Target: protein pafB from Mycobacteriales

Target sequence: MTPIGPAGATTVPAGVDLRSIVAQKVTEVPTGEQATVWVAEGRATALRRAGRSAGPRQLGGRDGEVIELEIRSSDRLAREITGYGADAIVLQPGSLRDDVLARLRAQAGALA

Starting binder sequence: HKLLKIFLEDFDDVLDDDDDDKKSSKKIYKKLLKFLESFYKIIKKSKDSKKYLKPARKLYKIFEQFALQILVLAENN

Predicted starting complex, target first:
């Protein structure tokens, strides 16, 4: 059986990588990838505490704030943002936004 | 659940509508706002609103977050 690494990437030895590196290297320093998330004024306090403010911004007519934070686990961050509803909105990166949108579609489908 | 299903189908239709106008993200956002207004009016008028209230609120929150994510896309263009 050859469930090669991710979908046929087994032969990626050197330096690429891969999930196995991440799984065993979670104790390493963060990758440096950052997310920018809009949070509504007075909301999503845990996200505000986890990052730093990049200034005020209105979104959809609501006052809020742009928060820059480090992505330590994109799955966990996407789940947390989805849980805040309209109080937390991904500005960057697009992959995080797509993850949140997918979760939202799934939640809506489960309600119907 | 019928009402929620109908709104969910309308929501998917808004997401798939991509006409000749290439500024589709902004257009989609405006359509989502109109969808949300219609959804609110229907729930408000429903005599059975207690029956649908909790699932309708959850669905409204999902759509609201989705619409704001689309708005960000429109502003980045």
């Amino acid at each position: 059986m050859t469930p090669i690494g991710p979908a046929g990437a087994t032969t990626v030895p050197a330096g690429v990588d891969l999930r196995s590196i991440v799984a065993q290297k979670v104790t390493e320093v963060p990758t440096g990838e950052q997310a920018t998330v809009w949070v509504a004024e007075g909301r999503a306090t845990a996200l505000r505490r986890a990052g730093r403010s990049a200034g005020p911004r209105q979104l959809g007519g609501r006052d809020g704030e742009v928060i820059e934070l480090e992505i330590r686990s994109s799955d966990r961050l996407a789940r947390e943002i989805t849980g805040y509803g309209a109080d937390a909105i991904v500005l960057q990166p697009g992959s995080l936004r797509d993850d949140v949108l997918a979760r939202l579609r799934a939640q809506a489908g489960a309600l119907a | 659940h019928k009402l929620l299903k109908i709104f969910l189908e309308d929501f998917d239709d808004v997401l798939d509508d991509d006409d000749d106008d290439k500024k589709s993200s902004k257009k989609i956002y405006k359509k989502l706002l109109k969808f949300l207004e219609s959804f609110y009016k229907i729930i408000k008028k429903s005599k059975d609103s207690k029956k649908y209230l909790k699932p309708a609120r959850k669905l409204y929150k999902i759509f609201e977050q989705f619409a704001l994510q689309i708005l960000v896309l429109a502003e980045n263009n």

All structures and binding outcomes here come from computation rather than experiment.

## Mutant 1

Predicted affinity after L68->M + Q69->F + L71->H stands far below that of the parent sequence, and the binder can no longer be placed reliably. All three positions are in binder helix 3. L68 and L71 normally rest on target L59, with L68 also reaching A86 and I89. Binder Q69 lies against target I89, V90, R97 and L101 and hydrogen-bonds to the V90 backbone. Phenylalanine cannot make that bond, a plausible cost, though no mutation is tested alone.

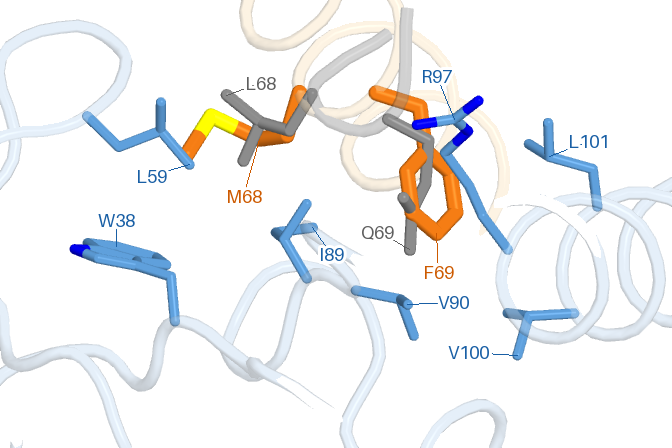
Binder Q69->F and L68->M near target L59, I89, V90 and R97, with old side chains gray, new ones orange and target residues blue. Here and below, any dashes link polar atoms that lie close in one sampled model; the text goes by what most predictions agree on, which may be fewer bonds.

## Mutant 2

The thing to know about D21->G + L73->I + E75->Q is that it strengthens the predicted interaction with the target. In helix 3, I73 keeps the leucine's contact with target R97, while Q75 replaces a salt bridge to target R57 with a hydrogen bond. Loop position 21 has no lasting target contact before or after. These contacts do not reveal which mutation helps. All three pass into the parent sequence.

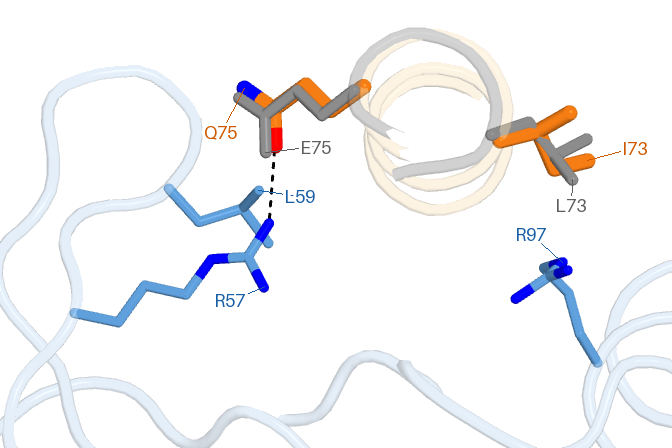
Binder E75->Q and L73->I with target R57, L59 and R97.

## Mutant 3

Judged against the parent sequence, F66->M confers greatly diminished predicted binding. Binder F66, in helix 3, sits against target L101 and L104. Methionine retains both and even reaches R105, so lost partners are not the explanation. A broad, rigid ring may cover this hydrophobic helix face better than a thin, flexible chain.

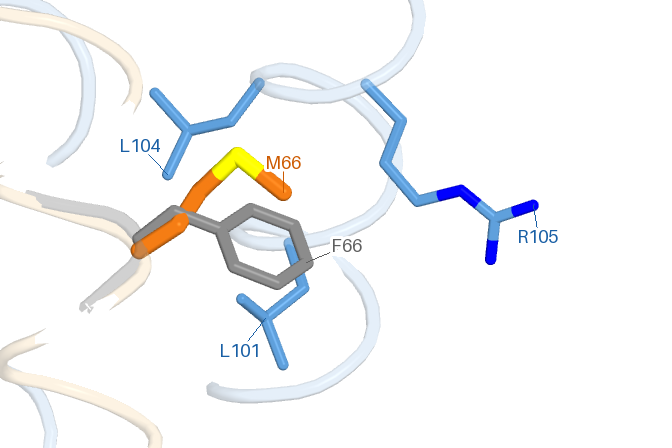
Binder F66->M with target L101, L104 and R105.

## Mutant 4

Under V72->E, modelled affinity for the target goes down. Valine in binder helix 3 touches the target's strand residues L59 and L91. Glutamate keeps L91 and forms a salt bridge with R57, but leaves L59. Binder Q75 also loses its hydrogen bond to R57, and Q69 its contact with target R97. The new charge pair apparently does not repay the disturbed packing and hydrogen bonding.

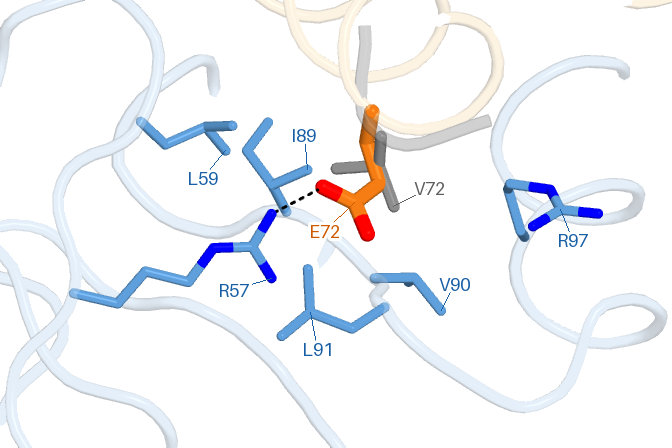
Binder V72->E with target R57, L59 and L91.

## Mutant 5

Following D16->E + E64->Q + L68->H, the complex is predicted to be much less stable, with no dependable binding arrangement. In the parent sequence, loop residue D16 forms a salt bridge with target R105. In helix 3, E64 touches target A86, and L68 touches A86 and I89. Putting polar histidine on that nonpolar patch is the least conservative step and a reasonable suspect, but its effect cannot be separated from the others.

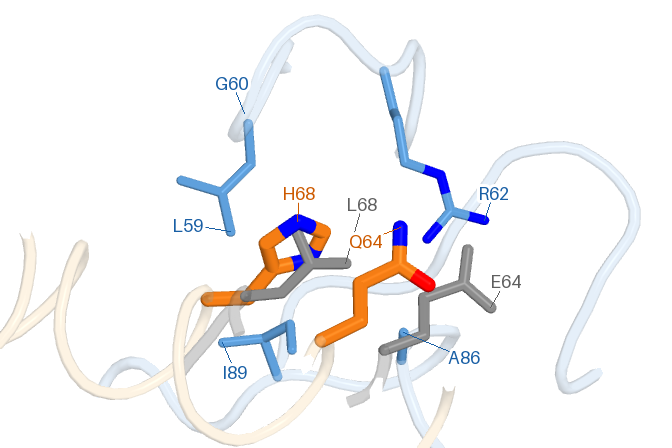
Binder L68->H and E64->Q near target L59, A86 and I89.

## Mutant 6

Expected affinity after K58->M + E64->F + Q75->E stands about level with that of the parent sequence. All three helix 3 positions keep their target partners: 58 meets L111, 64 meets A86, and 75 returns to a salt bridge with R57. Extra hydrophobicity at 58 and 64 brings no evident reward, although opposing effects could cancel. The parent sequence is retained.

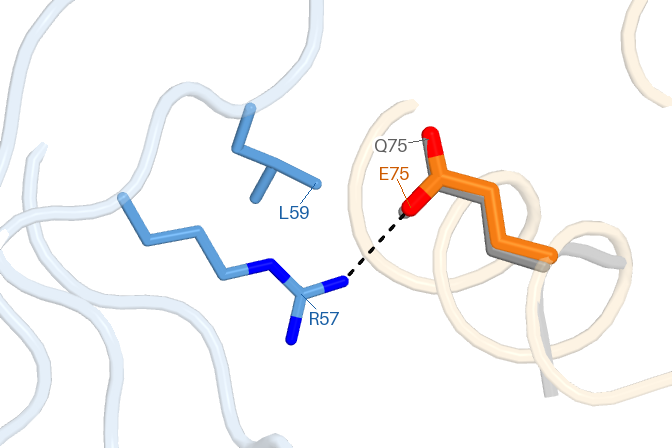
Binder Q75->E with target R57 and L59.

## Mutant 7

The thing to know about H1->D is that it sharply weakens the predicted interaction, leaving the binder's position uncertain. H1, at the binder's N-terminus, hydrogen-bonds to the backbone of target L111 in the starting design but only grazes that residue in the current parent sequence. So light a contact does not account for the size of the loss. Repulsion between aspartate and the target's nearby C-terminus is one possibility.

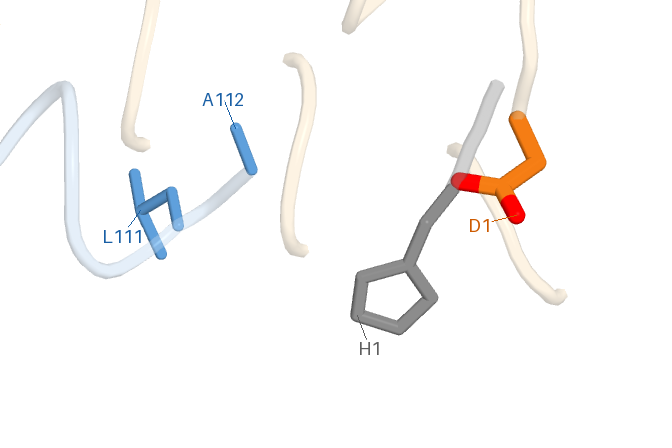
Binder H1->D near target L111 and A112.

## Mutant 8

Judged against the parent sequence, D12->N confers improved binding in the prediction. This helix 1 position trades a salt bridge with target R105 for a hydrogen bond, and binder F66 gains contact with the same arginine. A neutral amide of similar size may let R105 settle against the ring while still giving it a polar partner. N12 joins the parent sequence.

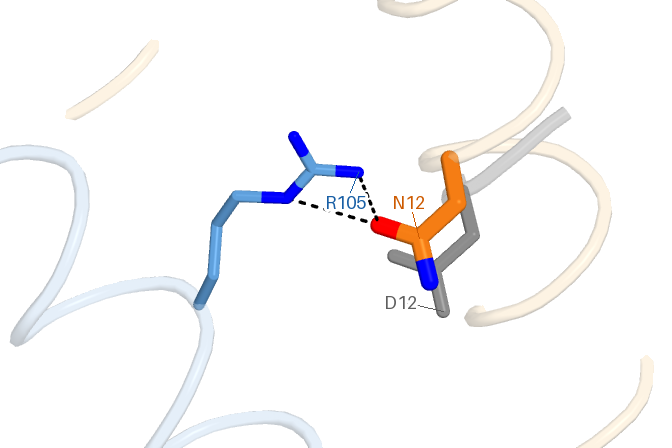
Binder D12->N with target R105.

## Mutant 9

Under K5->T + K58->R + F66->L, computed affinity falls steeply. In helix 1, the shorter T5 only brushes target A112, which lysine lay against. In helix 3, R58 keeps target L111, while L66 holds target L101 and L104 but loses R105. Binder Q65 and Q69 also lose target T82 and R97, respectively. Removing the ring is a likely contributor, given mutant 3, but the other mutations may share the cost.

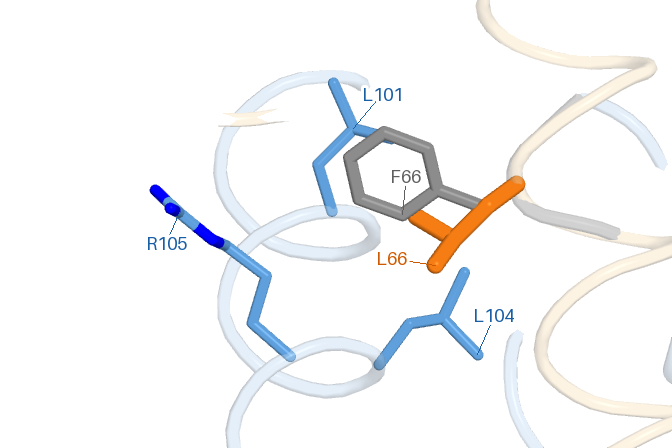
Binder F66->L with target L101, L104 and R105.

## Mutant 10

Following L15->I, the modelled complex is more stable. Both side chains lie against target R105 from binder helix 1, so the contacts alone do not explain the gain. Arginine has a nonpolar stem as well as a charged tip, and isoleucine's branching nearer the backbone may fit that stem better. I15 is carried forward.

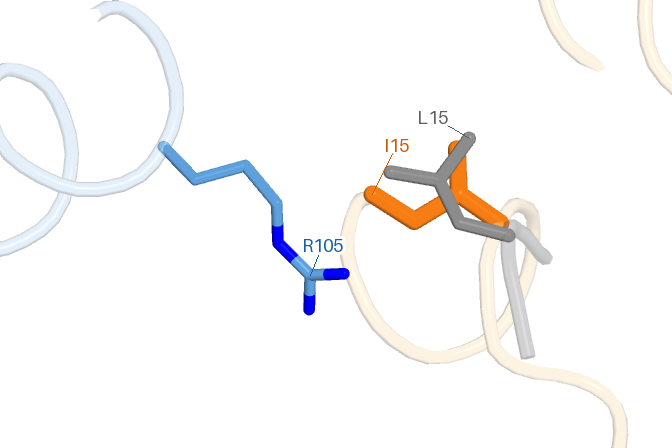
Binder L15->I with target R105.

## Mutant 11

Predicted affinity after L4->V stands below that of the parent sequence. Leucine, near the start of binder helix 1, contacts target A112. The shorter valine meets L111 instead, and binder L8 loses A112 as well. Leucine's reach seems to help seat this helix against the end of the target.

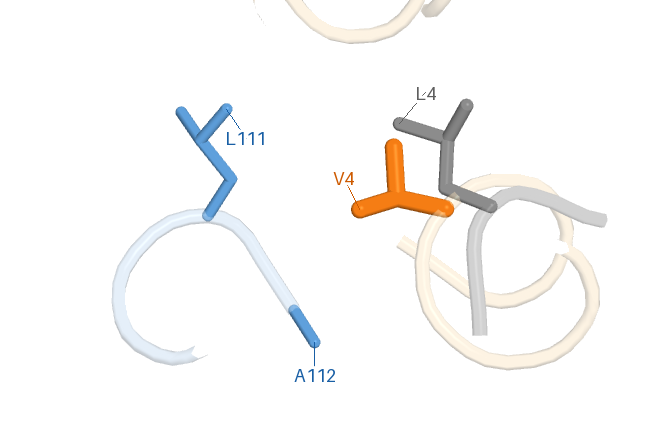
Binder L4->V with target L111 and A112.

## Mutant 12

The thing to know about F66->M, now in a parent sequence carrying N12 and I15, is that it again greatly weakens the predicted interaction. Methionine touches the same target residues as the ring: L101, L104 and R105. Binder H1 gains target A112, while I15 loses R105. Seeing the loss in two backgrounds supports the idea that side-chain shape matters at 66, beyond simply reaching the same partners.

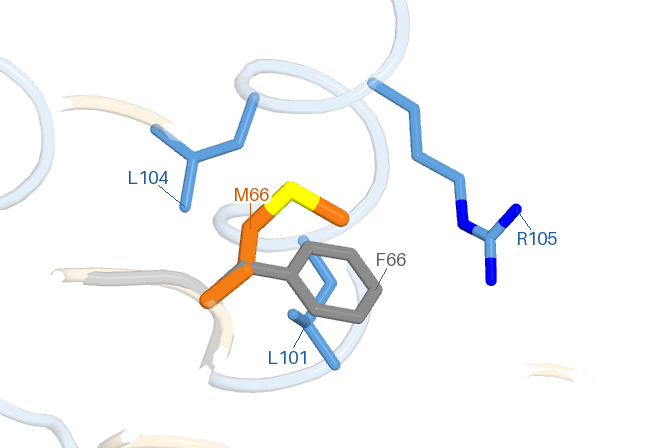
Binder F66->M beside target L101, L104 and R105.

## Mutant 13

Judged against the parent sequence, L53->R + E64->D + N76->S confers essentially no change in predicted binding. Within helix 3, position 53 makes no consistent target contact either way, D64 only skims target A86, and S76 gives up asparagine's faint contact with target L91 and Q92. Binder Q69 loses target R97 too. The mutated positions appear peripheral and fairly tolerant. None of these mutations is kept.

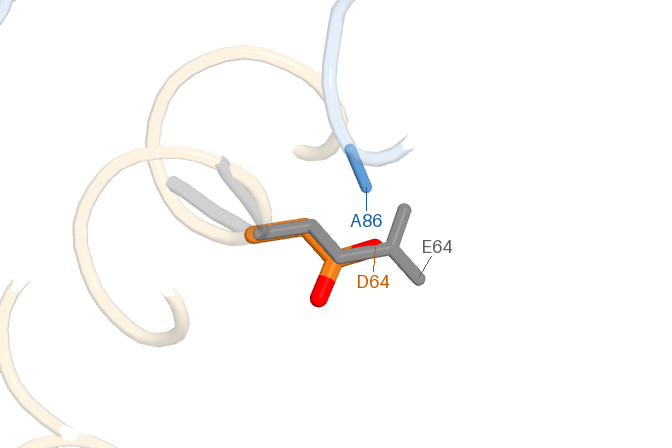
Binder E64->D with target A86.

## Mutant 14

Under I28->A, expected affinity drops sharply. Neither residue at this helix 2 position makes lasting contact with the target, yet binder N12 loses its hydrogen bond to target R105 and binder F66 loses contact with it too. The effect is presumably indirect: isoleucine may support the packing that holds the binder's contacting helices in place.

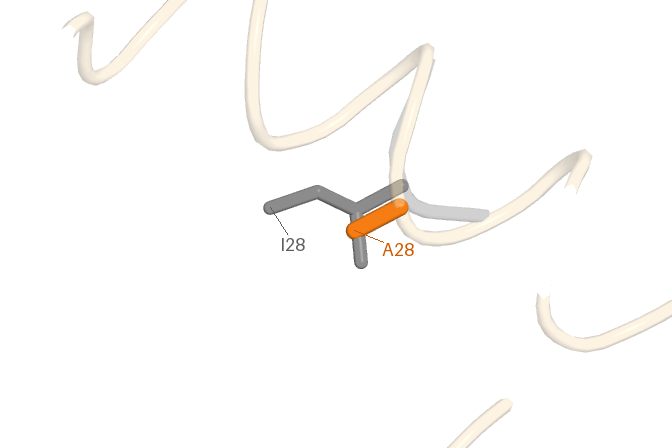
Binder I28->A, with no target residue close enough to be drawn.

## Mutant 15

Following V72->F, the complex is computed to be less stable. The ring keeps target L91 and reaches R57 but leaves target L59. Binder Q75 loses its hydrogen bond to R57, and Q69 loses target I89. Glutamate in mutant 4 also traded L59 for R57 and displaced that bond, suggesting that the site favors a compact side chain over longer ones, charged or nonpolar.

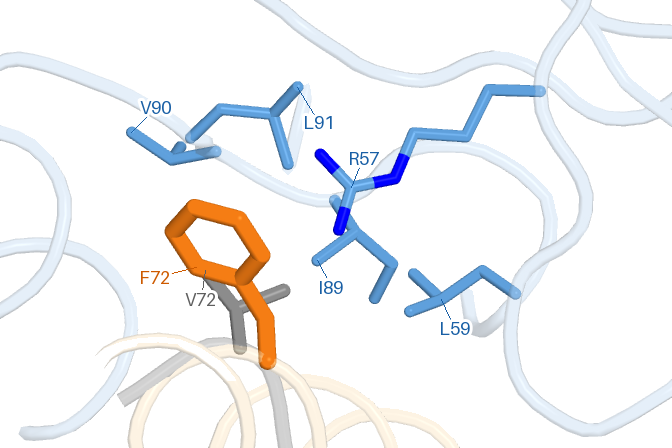
Binder V72->F with target R57, L59, I89 and L91.

## Mutant 16

Modelled affinity after L4->Y stands far below that of the parent sequence. Tyrosine finds no stable target contact where leucine met A112. Binder L8 also loses target A112, and Q69 loses target R97. Since smaller valine and bulkier tyrosine both disrupt the A112 contacts, position 4 seems to need something close to leucine's size and shape.

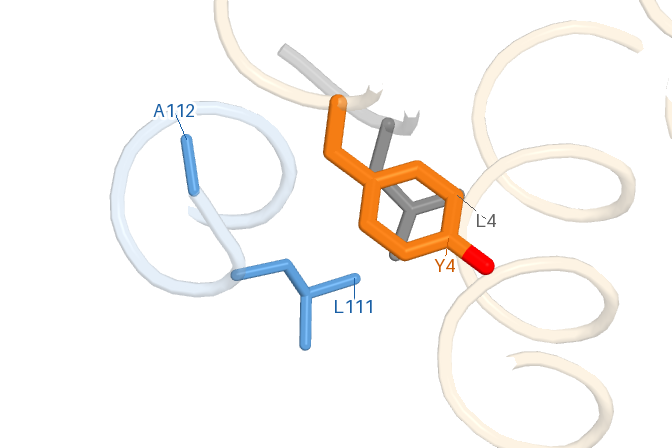
Binder L4->Y near target L111 and A112.

## Final sequence and target preferences

The best design is mutant 10, which carries D12->N + L15->I + D21->G + L73->I + E75->Q. Its interface is confidently modelled, and it is predicted to bind far better than the starting design.

Final binder sequence: HKLLKIFLEDFNDVIDDDDDGKKSSKKIYKKLLKFLESFYKIIKKSKDSKKYLKPARKLYKIFEQFALQILVIAQNN

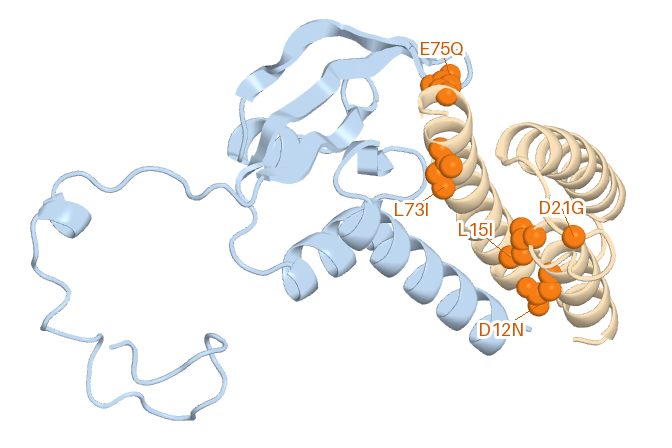
The whole final complex, with the target pale blue, the binder pale orange and side chains that differ from the start shown as orange spheres.

The predictions favor a binder that lays helices 1 and 3 against the target's C-terminal helix, with helix 3 continuing across the neighboring strands. Binder position 66 prefers phenylalanine, covering target L101, L104 and R105. Around R105, the favored binder residues are a neutral amide at 12 and isoleucine at 15, with D16 supplying a salt bridge. Binder L4, L8, L59 and I62 provide aliphatic cover for the target helix's end, between L104 and A112, though only L4 was varied.

Toward the strands, binder Q65 hydrogen-bonds to the backbone of target I81, G85 and A88, and Q69 to that of V90. Binder L68, L71 and compact V72 gather on target L59, leaving Q75 to meet R57. Support for these glutamines and leucines comes from the modelled structure and combined mutants, so it is less direct than for V72. Binder position 64 appears permissive.

The predictions argue against replacing the ring at binder position 66 with an aliphatic or flexible chain, lengthening 72, changing the size of 4, putting aspartate at 1, or trimming I28, even though it lies away from the interface. They also give no automatic reward for salt bridges to the target's arginines: preserving the surrounding packing and hydrogen bonds appears to matter more.